A tyrosine on an exposed strand marked this binding site on ribonuclease H from Caldisericum exile. Beside the strand, helices of the target offered a largely hydrophobic surface. The binder was a minibinder of 66 residues.

Target sequence: MLEIYTDGASRGNPGEAAISFIFVKNNKIIYVSSEYIGIATNNLAEYLAIIKSLEEAKKRESKSVKLYSDSLLAISQINGKYKIKSKDLLPLYEKIKNLINDFENLIFEHISRESKYTKIADYMCTLILGPK

Starting binder sequence: KKIKLDVIFENTENPENPDVLIKALAPFVEEGLKKAKKGEVKITLDVKSKEFKKELKKQEKILEEQ

Modelled complex:
């Protein structure tokens, strides 16, 4: 099973934004990615981080994935616990729902921002954007 | 300005302490960002490189001394 840890960061709402994600397999980091995404809100960055990580996992032909995010809102919306009212987030949400079909097993779970791999993803965003 | 950083850890040992990994990556990312001032840059870091392995051992030693 591939584990994914994502983070999206923005310096304002909206502001300069970046995304990061980390692939973990057999308790080892196998891939880290970070990317400047321009001006965005934090919620938009969190969604883009999930999308980009799932696109990379699909490219690598991963079939079973567990994805962790410290965005309770994104995880709750993707799992069907909260409705999406944002015009900006709805297209990204729909893209994630379509991407789910490319995997045999895909689990979305909320995790503390203080977790080991989430801290690394946050640091990678900070490297791109500069100090907070 | 478009910046993408990719770090590939194929078949290598990872440090268990994430702070060691972060500190070892920093100088290579900073160097890459300096080169990116002309717009679009993709930074790919091979963690098998002698330079990265040397920096990783340096950071492990610093942590042990604290």
């Amino acid at each position: 099973m591939l584990e994914i840890y994502t983070d999206g960061a923005s310096r304002g709402n909206p502001g300069e934004a970046a995304i990061s994600f980390i692939f973990v397999k057999n308790n080892k980091i196998i891939y880290v990615s970070s990317e400047y995404i321009g001006i965005a809100t934090n919620n938009l960055a969190e969604y883009l981080a999930i999308i980009k990580s799932l696109e990379e996992a699909k490219k690598r032909e991963s079939k079973s994935v567990k994805l962790y995010s410290d965005s309770l809102l994104a995880i709750s919306q993707i799992n069907g616990k909260y409705k999406i009212k944002s015009k900006d987030l709805l297209p990204l949400y729909e893209k994630i729902k379509n991407l789910i079909n490319d995997f045999e097993n895909l689990i979305f779970e909320h995790i503390s921002r203080e977790s080991k791999y989430t801290k690394i993803a946050d640091y990678m965003c900070t490297l791109i954007l500069g100090p907070k | 300005k478009k910046i993408k950083l990719d770090v590939i850890f194929e078949n290598t040992e990872n440090p268990e302490n994430p702070d060691v990994l972060i500190k070892a990556l920093a100088p290579f990312v900073e160097e890459g960002l300096k080169k990116a001032k002309k717009g679009e840059v993709k930074i790919t870091l091979d963690v098998k490189s002698k330079e990265f392995k040397k920096e990783l051992k340096k950071q492990e030693k610093i942590l042990e001394e604290q």

All structures and outcomes here were predicted by computation, and none was measured.

The binder's first strand paired with the target's, forming backbone hydrogen bonds from Ile3, Leu5, Val7 and Phe9 to target Tyr36, Ser34, Val32 and Ile30, respectively. The landmark tyrosine, target Tyr31, lay against binder Asp6 and Ile8, while the binder's first helix covered target Ile120, Tyr123 and Leu127. Every replacement was made in the binder, on the best design so far, called the template.

## Variant 1: Phe9 and Ile22

The replacements were Phe9 to Ile and Ile22 to Trp. Phe9 had rested on target Ile29, Ile30 and Val32, and Ile22, in the first helix, on target Ile120 and Tyr123. The variant scored about level with the template and was not kept. Ile9 retained the backbone bond but lost target Val32, Trp22 added target Met124, and several contacts elsewhere disappeared. Gains and losses may have cancelled.

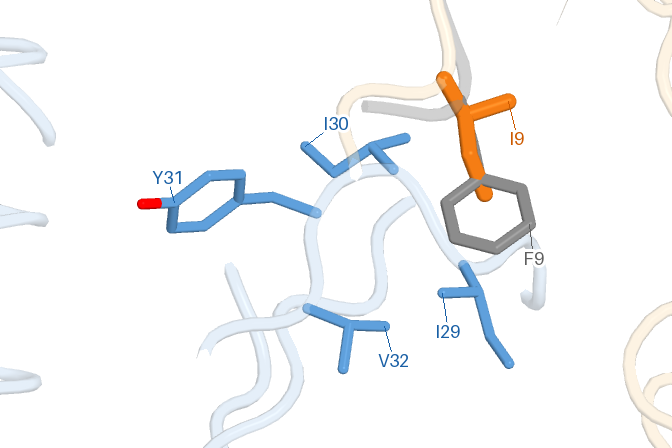
Phe9 to Ile, with the old side chain gray, the new one orange, and target Ile29, Ile30, Tyr31 and Val32 blue. Throughout, dashed lines are the polar contacts of just the one model drawn; the text counts only contacts that most of the models share.

## Variant 2: Asn14 and the first helix

Asn14 to Gln came with Ala24 to Leu, Ala26 to Gly and Gly32 to Ala. Loop residue Asn14 had hydrogen-bonded to the backbone of target Ile29; of the helix residues, only Ala26 had grazed the target, at Tyr123. The predicted effect was positive, and this became the template. Gln14 kept the bond and lay against target Lys28 and Ile29, while binder Thr12 and Leu21 gained contacts. The longer amide plausibly helped, although it was not tested alone.

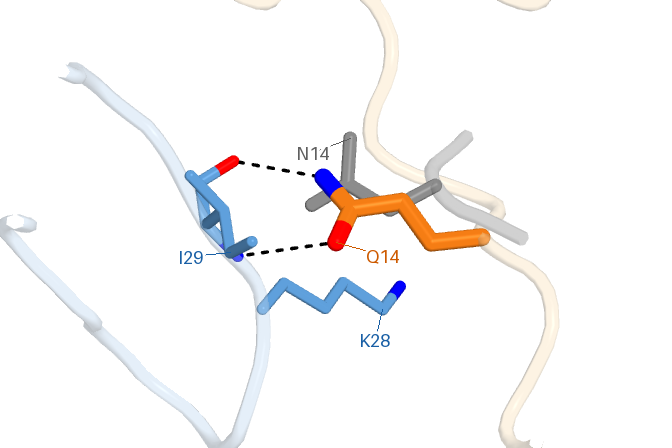
Asn14 to Gln beside target Lys28 and Ile29.

## Variant 3: Phe9 and Ile22

Phe9 to Val and Ile22 to Tyr changed the ring on the target's strand and the side chain on target Lys119, Ile120 and Tyr123. The variant scored far below the template, and the binder could not be placed reliably. Since a large aromatic at position 22 had been tolerated earlier, valine may have been too small at position 9, though tyrosine could also have contributed.

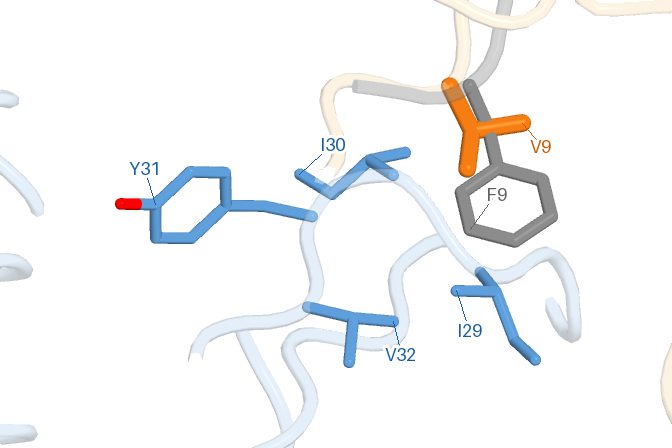
Phe9 to Val beside target Ile29, Ile30, Tyr31 and Val32.

## Variant 4: Lys1 and Asp19

Lys1 to Asn altered a terminal residue that had brushed target Tyr36, and Asp19 to Tyr a helix residue salt-bridged to target Lys119. The modelled interaction was essentially unchanged, and the template stayed. Asn1 settled against that tyrosine, while Tyr19 found no lasting partner. Either the salt bridge mattered little or the new contact offset its loss.

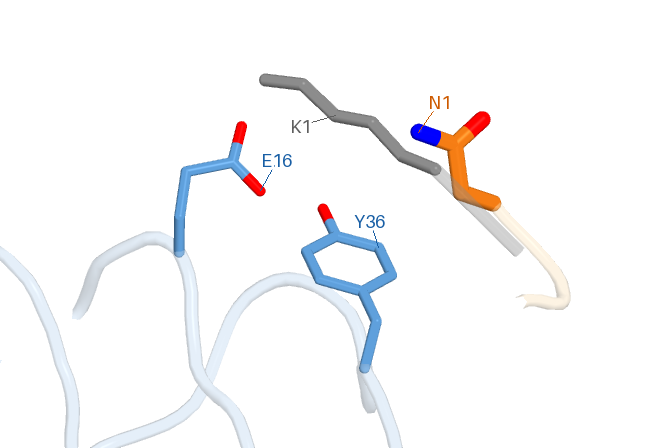
Lys1 to Asn with target Glu16 and Tyr36.

## Variant 5: Lys4 and Leu33

Lys4 to His was paired with Leu33 to Phe. On the strand, Lys4 had lain along target Glu35; in the first helix, Leu33 had just reached target Leu127. The modelled interaction got weaker. Phe33 engaged target Leu127 and Ile128, but His4 only skimmed the opposite strand, and binder Thr12 left target Lys28. Losing a long, positive side chain beside a glutamate may have outweighed the added hydrophobic contact.

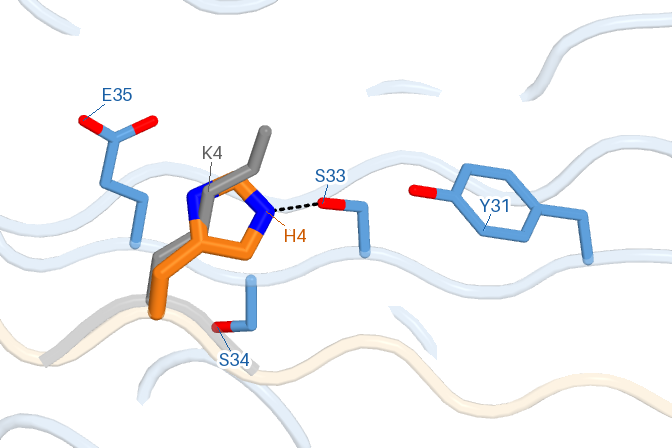
Lys4 to His opposite target Tyr31, Ser33, Ser34 and Glu35.

## Variant 6: Ile3 and Gly26

Ile3 to Lys changed a strand residue bonded to target Tyr36, and Gly26 to Ala one at the fringe of target Tyr123. The predicted effect was neutral, so neither was retained. Both contacts persisted, although binder Thr12 lost target Lys28. Position 3 bonded through its backbone, which probably explains its tolerance of a very different side chain.

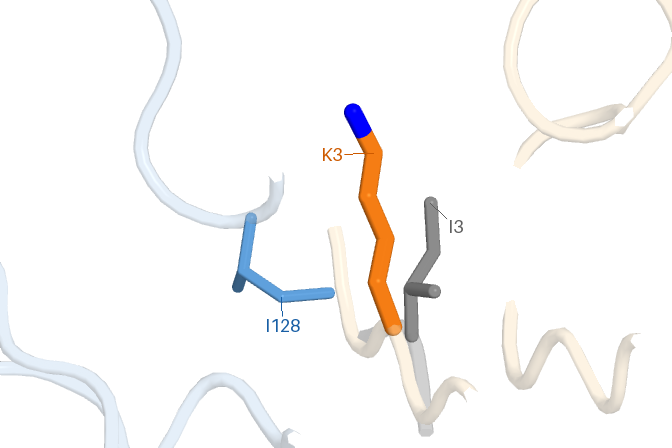
Ile3 to Lys near target Ile128.

## Variant 7: Lys1 and Leu5

Lys1 to Tyr accompanied Leu5 to Asp. Lys1 had lightly touched target Tyr36, while Leu5 had bonded to target Ser34 and leaned on Met124. The predicted effect was strongly negative, with no dependable binding arrangement. Burying a carboxylate against hydrophobic residues is costly, making Asp5 the likelier cause.

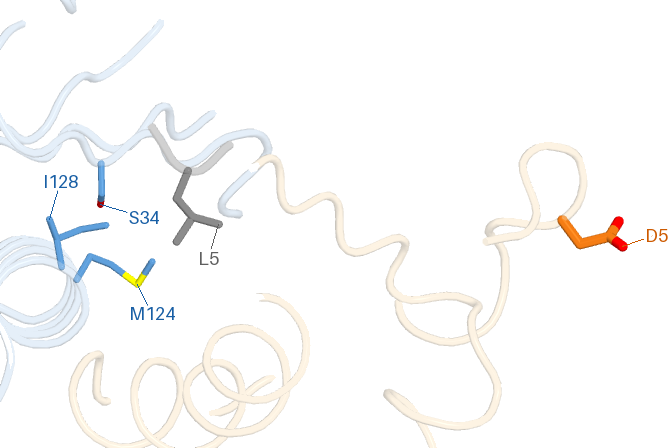
Leu5 to Asp, overlaid on the earlier design's pose, with target Ser34, Met124 and Ile128.

## Variant 8: Leu21 and Ile22

Leu21 to Met and Ile22 to Met changed helix neighbours that had both touched target Ile120, with Ile22 also meeting target Lys119 and Tyr123. The modelled interaction got stronger, and both were carried forward. Those contacts remained, and Met22 added a hydrogen bond involving the backbone with target Tyr123, although binder Leu5 lost target Met124. Flexible, unbranched methionines may have let the helix seat better.

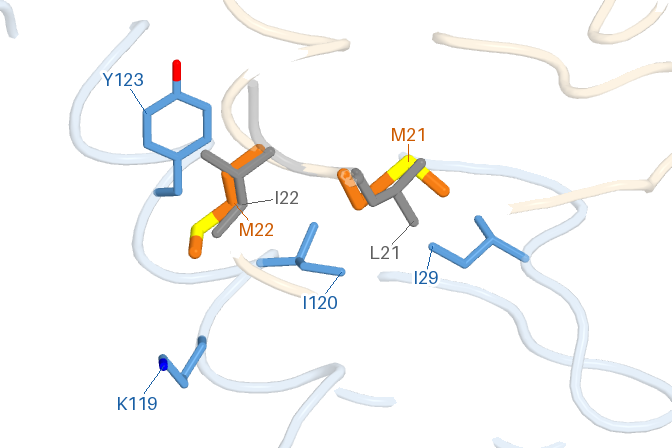
Leu21 to Met and Ile22 to Met with target Ile29, Lys119, Ile120 and Tyr123.

## Variant 9: Gln14 and Glu30

Next came Gln14 to Phe and Glu30 to Asp. Gln14 had contacted target Lys28 and hydrogen-bonded to Ile29, while helix residue Glu30 had rested on target Leu127. This variant fell far below the template and gave no trustworthy complex. A phenyl ring cannot replace an amide's hydrogen bonding, a plausible cause, though the shorter acid may also have hurt.

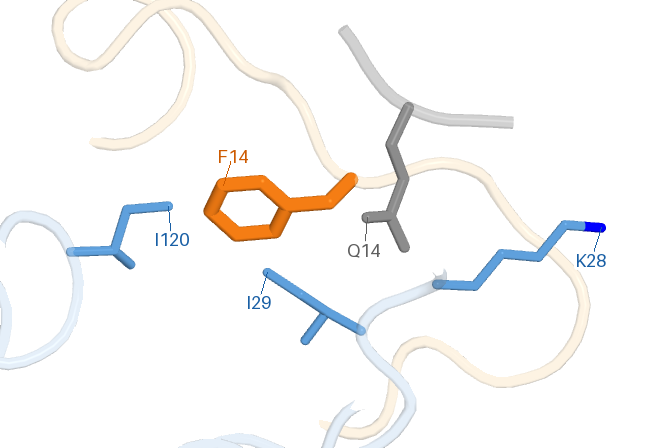
Gln14 to Phe with target Lys28, Ile29 and Ile120.

## Variant 10: Strand, loop and helix

This variant combined Phe9 to Met, Glu13 to Met, Met22 to Gln and Val29 to Trp. Phe9 had covered the target's strand, Glu13 had grazed its Lys28, and Met22 and Val29 had met its helical surface. The modelled interaction became much weaker, and the binder's position was uncertain. Disturbing several hydrophobic contacts together probably did the damage, but no single replacement could be blamed.

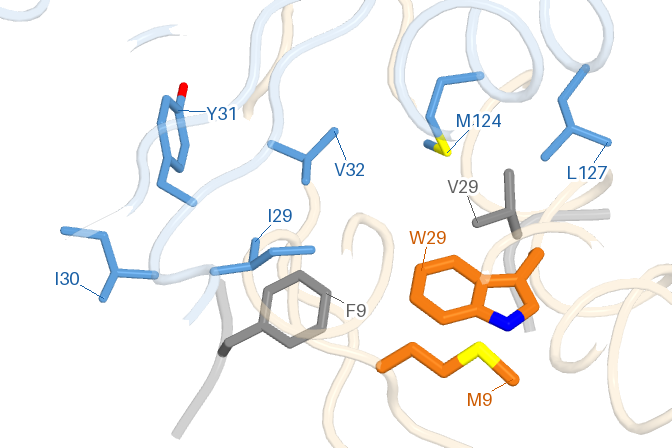
Phe9 to Met and Val29 to Trp, overlaid on the earlier pose, with target Ile29 through Val32, Met124 and Leu127.

## Variant 11: The first strand and Thr12

Leu5 to Ser, Val7 to Leu and Phe9 to Met changed residues paired with the target's strand, and Thr12 to Glu a loop residue touching target Lys28. The predicted effect was heavily negative, and no reliable placement emerged. All the new strand residues could in principle make backbone bonds, suggesting that pairing also needed suitable side chains.

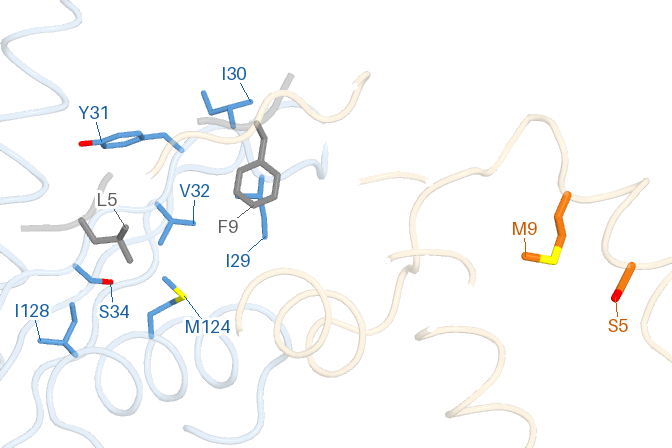
Phe9 to Met and Leu5 to Ser, overlaid on the earlier pose, with target Ile29 through Val32, Ser34, Met124 and Ile128.

## Variant 12: Lys4 and Leu5

Lys4 to Leu and Leu5 to Ala altered the partners of target Glu35 and Ser34, respectively. The variant scored far below the template. Yet Leu4 still touched the glutamate and Ala5 kept its backbone bond, so the contacts did not explain the drop. Lost charge at position 4 or lost hydrophobic bulk at position 5 were both possible causes.

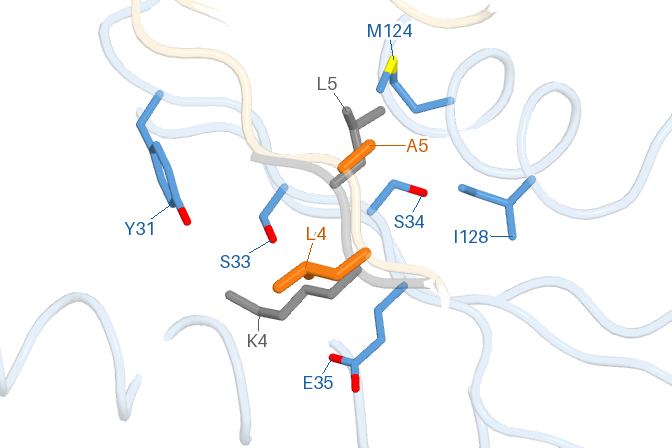
Lys4 to Leu and Leu5 to Ala with target Ser34, Glu35, Met124 and Ile128.

## Variant 13: Asp6 and Val29

Asp6 to Leu was combined with Val29 to Met. Asp6 had hydrogen-bonded to target Tyr31 and Ser33, and Val29 had sat against target Leu127. The modelled interaction weakened greatly, leaving no credible docked arrangement. A leucine side chain cannot accept hydrogen bonds from those hydroxyl-bearing residues, which may explain the loss, though a larger residue at binder position 29 was also suspect.

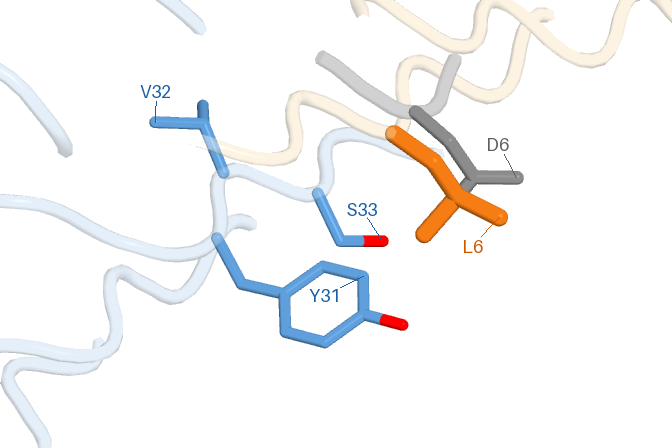
Asp6 to Leu opposite target Tyr31, Val32 and Ser33.

## Variant 14: Glu16 and Val47

Glu16 to Asp and Val47 to Ala both fell in loops. Glu16 had made a salt bridge and a backbone hydrogen bond with target Lys116; Val47 had no regular target partner. The variant scored above the template and replaced it. Asp16 kept only the hydrogen bond, Ala47 stayed off the interface, and binder Val7 regained contact with target Val32. The salt bridge seemed dispensable, and the strand may have seated better.

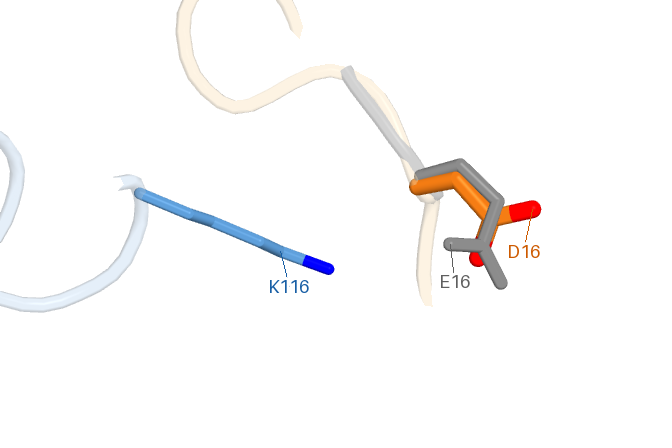
Glu16 to Asp beside target Lys116.

## Variant 15: Glu40 and Phe52

Glu40 to Lys, in the second strand, and Phe52 to Tyr, in the second helix, changed residues without persistent target contacts. The predicted effect was positive, and both entered the template. Neither new residue engaged the target, so the contacts offered no explanation; an effect on the binder's own fold or charge was possible.

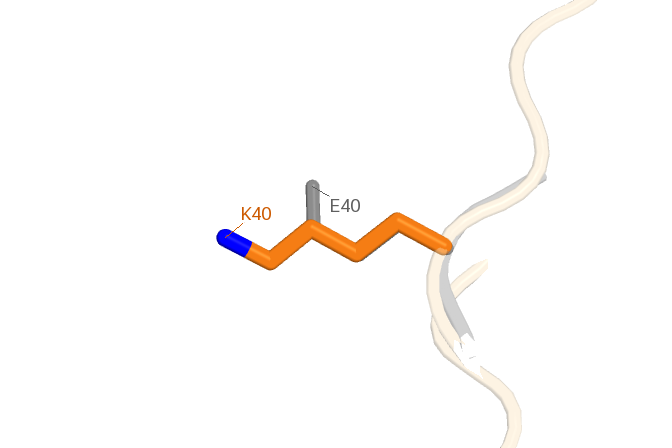
Glu40 to Lys, with no target residue close enough to show.

## Variant 16: Glu30 and Glu60

Glu30 to Lys reversed a charge lying against target Leu127, and Glu60 to Leu changed a second-helix residue outside the interface. The modelled interaction held about steady, and the template remained. Lys30 kept the contact and Leu60 made none. Position 30 probably touched the leucine through its hydrocarbon stem, which both side chains provide.

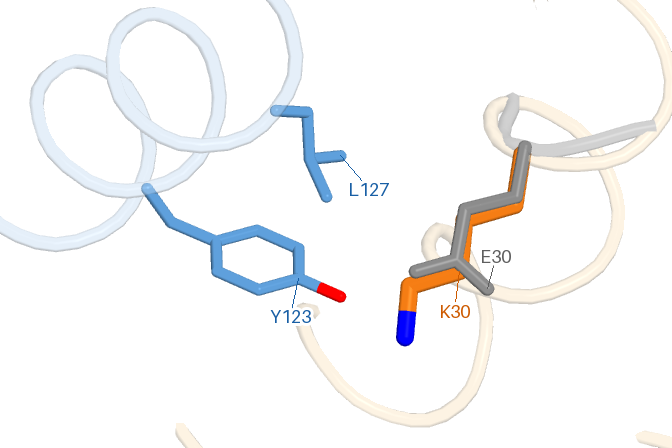
Glu30 to Lys near target Tyr123 and Leu127.

## Variant 17: Pro27 and Val41

Pro27 to Val, in the first helix, and Val41 to Ile, in the second strand, involved no stable target contacts. The variant roughly matched the template and was set aside. The new residues also stayed clear, but binder Leu5 and Leu25 gained contacts while Phe9, Thr12 and Val29 lost some, perhaps an even trade.

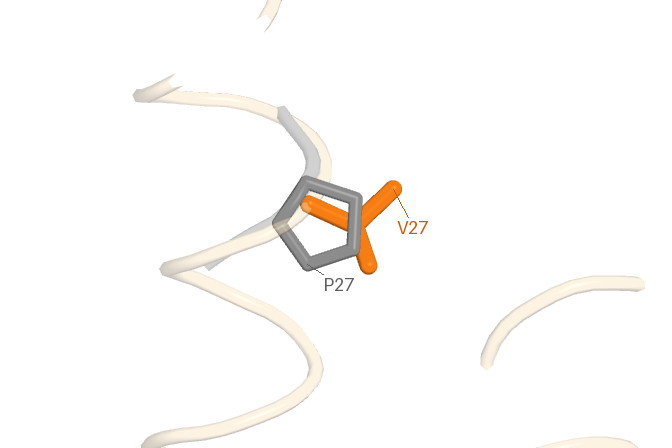
Pro27 to Val, with no target residue near enough to draw.

## Variant 18: Gln14 and Pro15

Gln14 to Ser and Pro15 to Val changed the loop where Gln14 had held target Lys28 and Ile29 and Pro15 had brushed target Lys116. The predicted effect was negative. Ser14 made only glancing contacts. Val15 reached target Ile29 and Lys116, and binder Thr12 traded target Lys28 for a bond to Ile29, but binder Asp16 and Leu33 lost contacts. Serine was probably too short to stand in for glutamine, and removing proline may have loosened the loop.

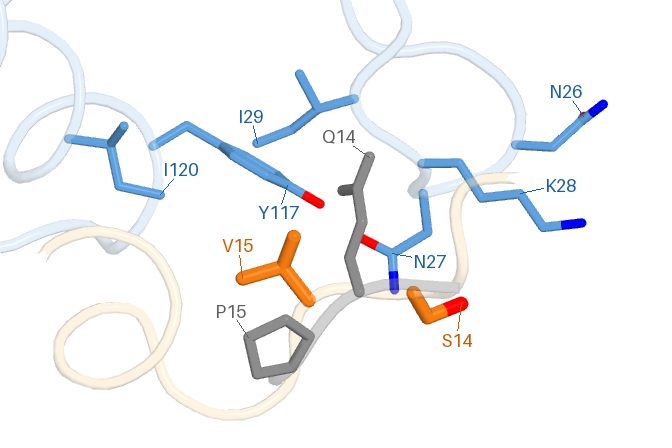
Gln14 to Ser and Pro15 to Val, with the old binder overlaid on the new pose, near target Asn26 through Ile29, Tyr117 and Ile120.

## The resulting design

Variant 15 was the best overall, carrying the replacements of variants 2, 8, 14 and 15: Gln14, Asp16, Met21, Met22, Leu24, Gly26, Ala32, Lys40, Ala47 and Tyr52. It scored far above the starting design, and its interface was predicted with confidence.

Final binder sequence: KKIKLDVIFENTEQPDNPDVMMKLLGPFVEEALKKAKKGKVKITLDAKSKEYKKELKKQEKILEEQ

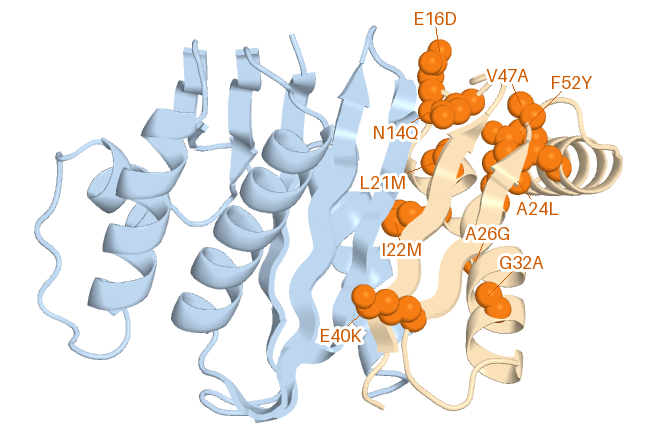
The whole final complex, with the target pale blue, the binder pale orange, and side chains that differ from the start as orange spheres.

The predictions favored a binder strand paired with target Ile30 through Tyr36. On that strand they favored lysine at position 4 beside target Glu35, leucine at 5, aspartate at 6 for target Tyr31 and Ser33, and a bulky hydrophobic residue at 9, where phenylalanine was retained and isoleucine once tolerated. In the loop, glutamine at 14 reached the backbone of target Ile29. In the helix, the favored design set methionines at 21 and 22 against target Ile120 and valine at 29 against target Leu127, while position 30 accepted a long side chain of either charge.

Because replacements always came in groups, the warnings remain inferences. The predictions disfavored variants with small or polar residues at binder position 5, valine or methionine at 9, larger residues at 29, or loss of Lys4, Asp6 or the amide at 14.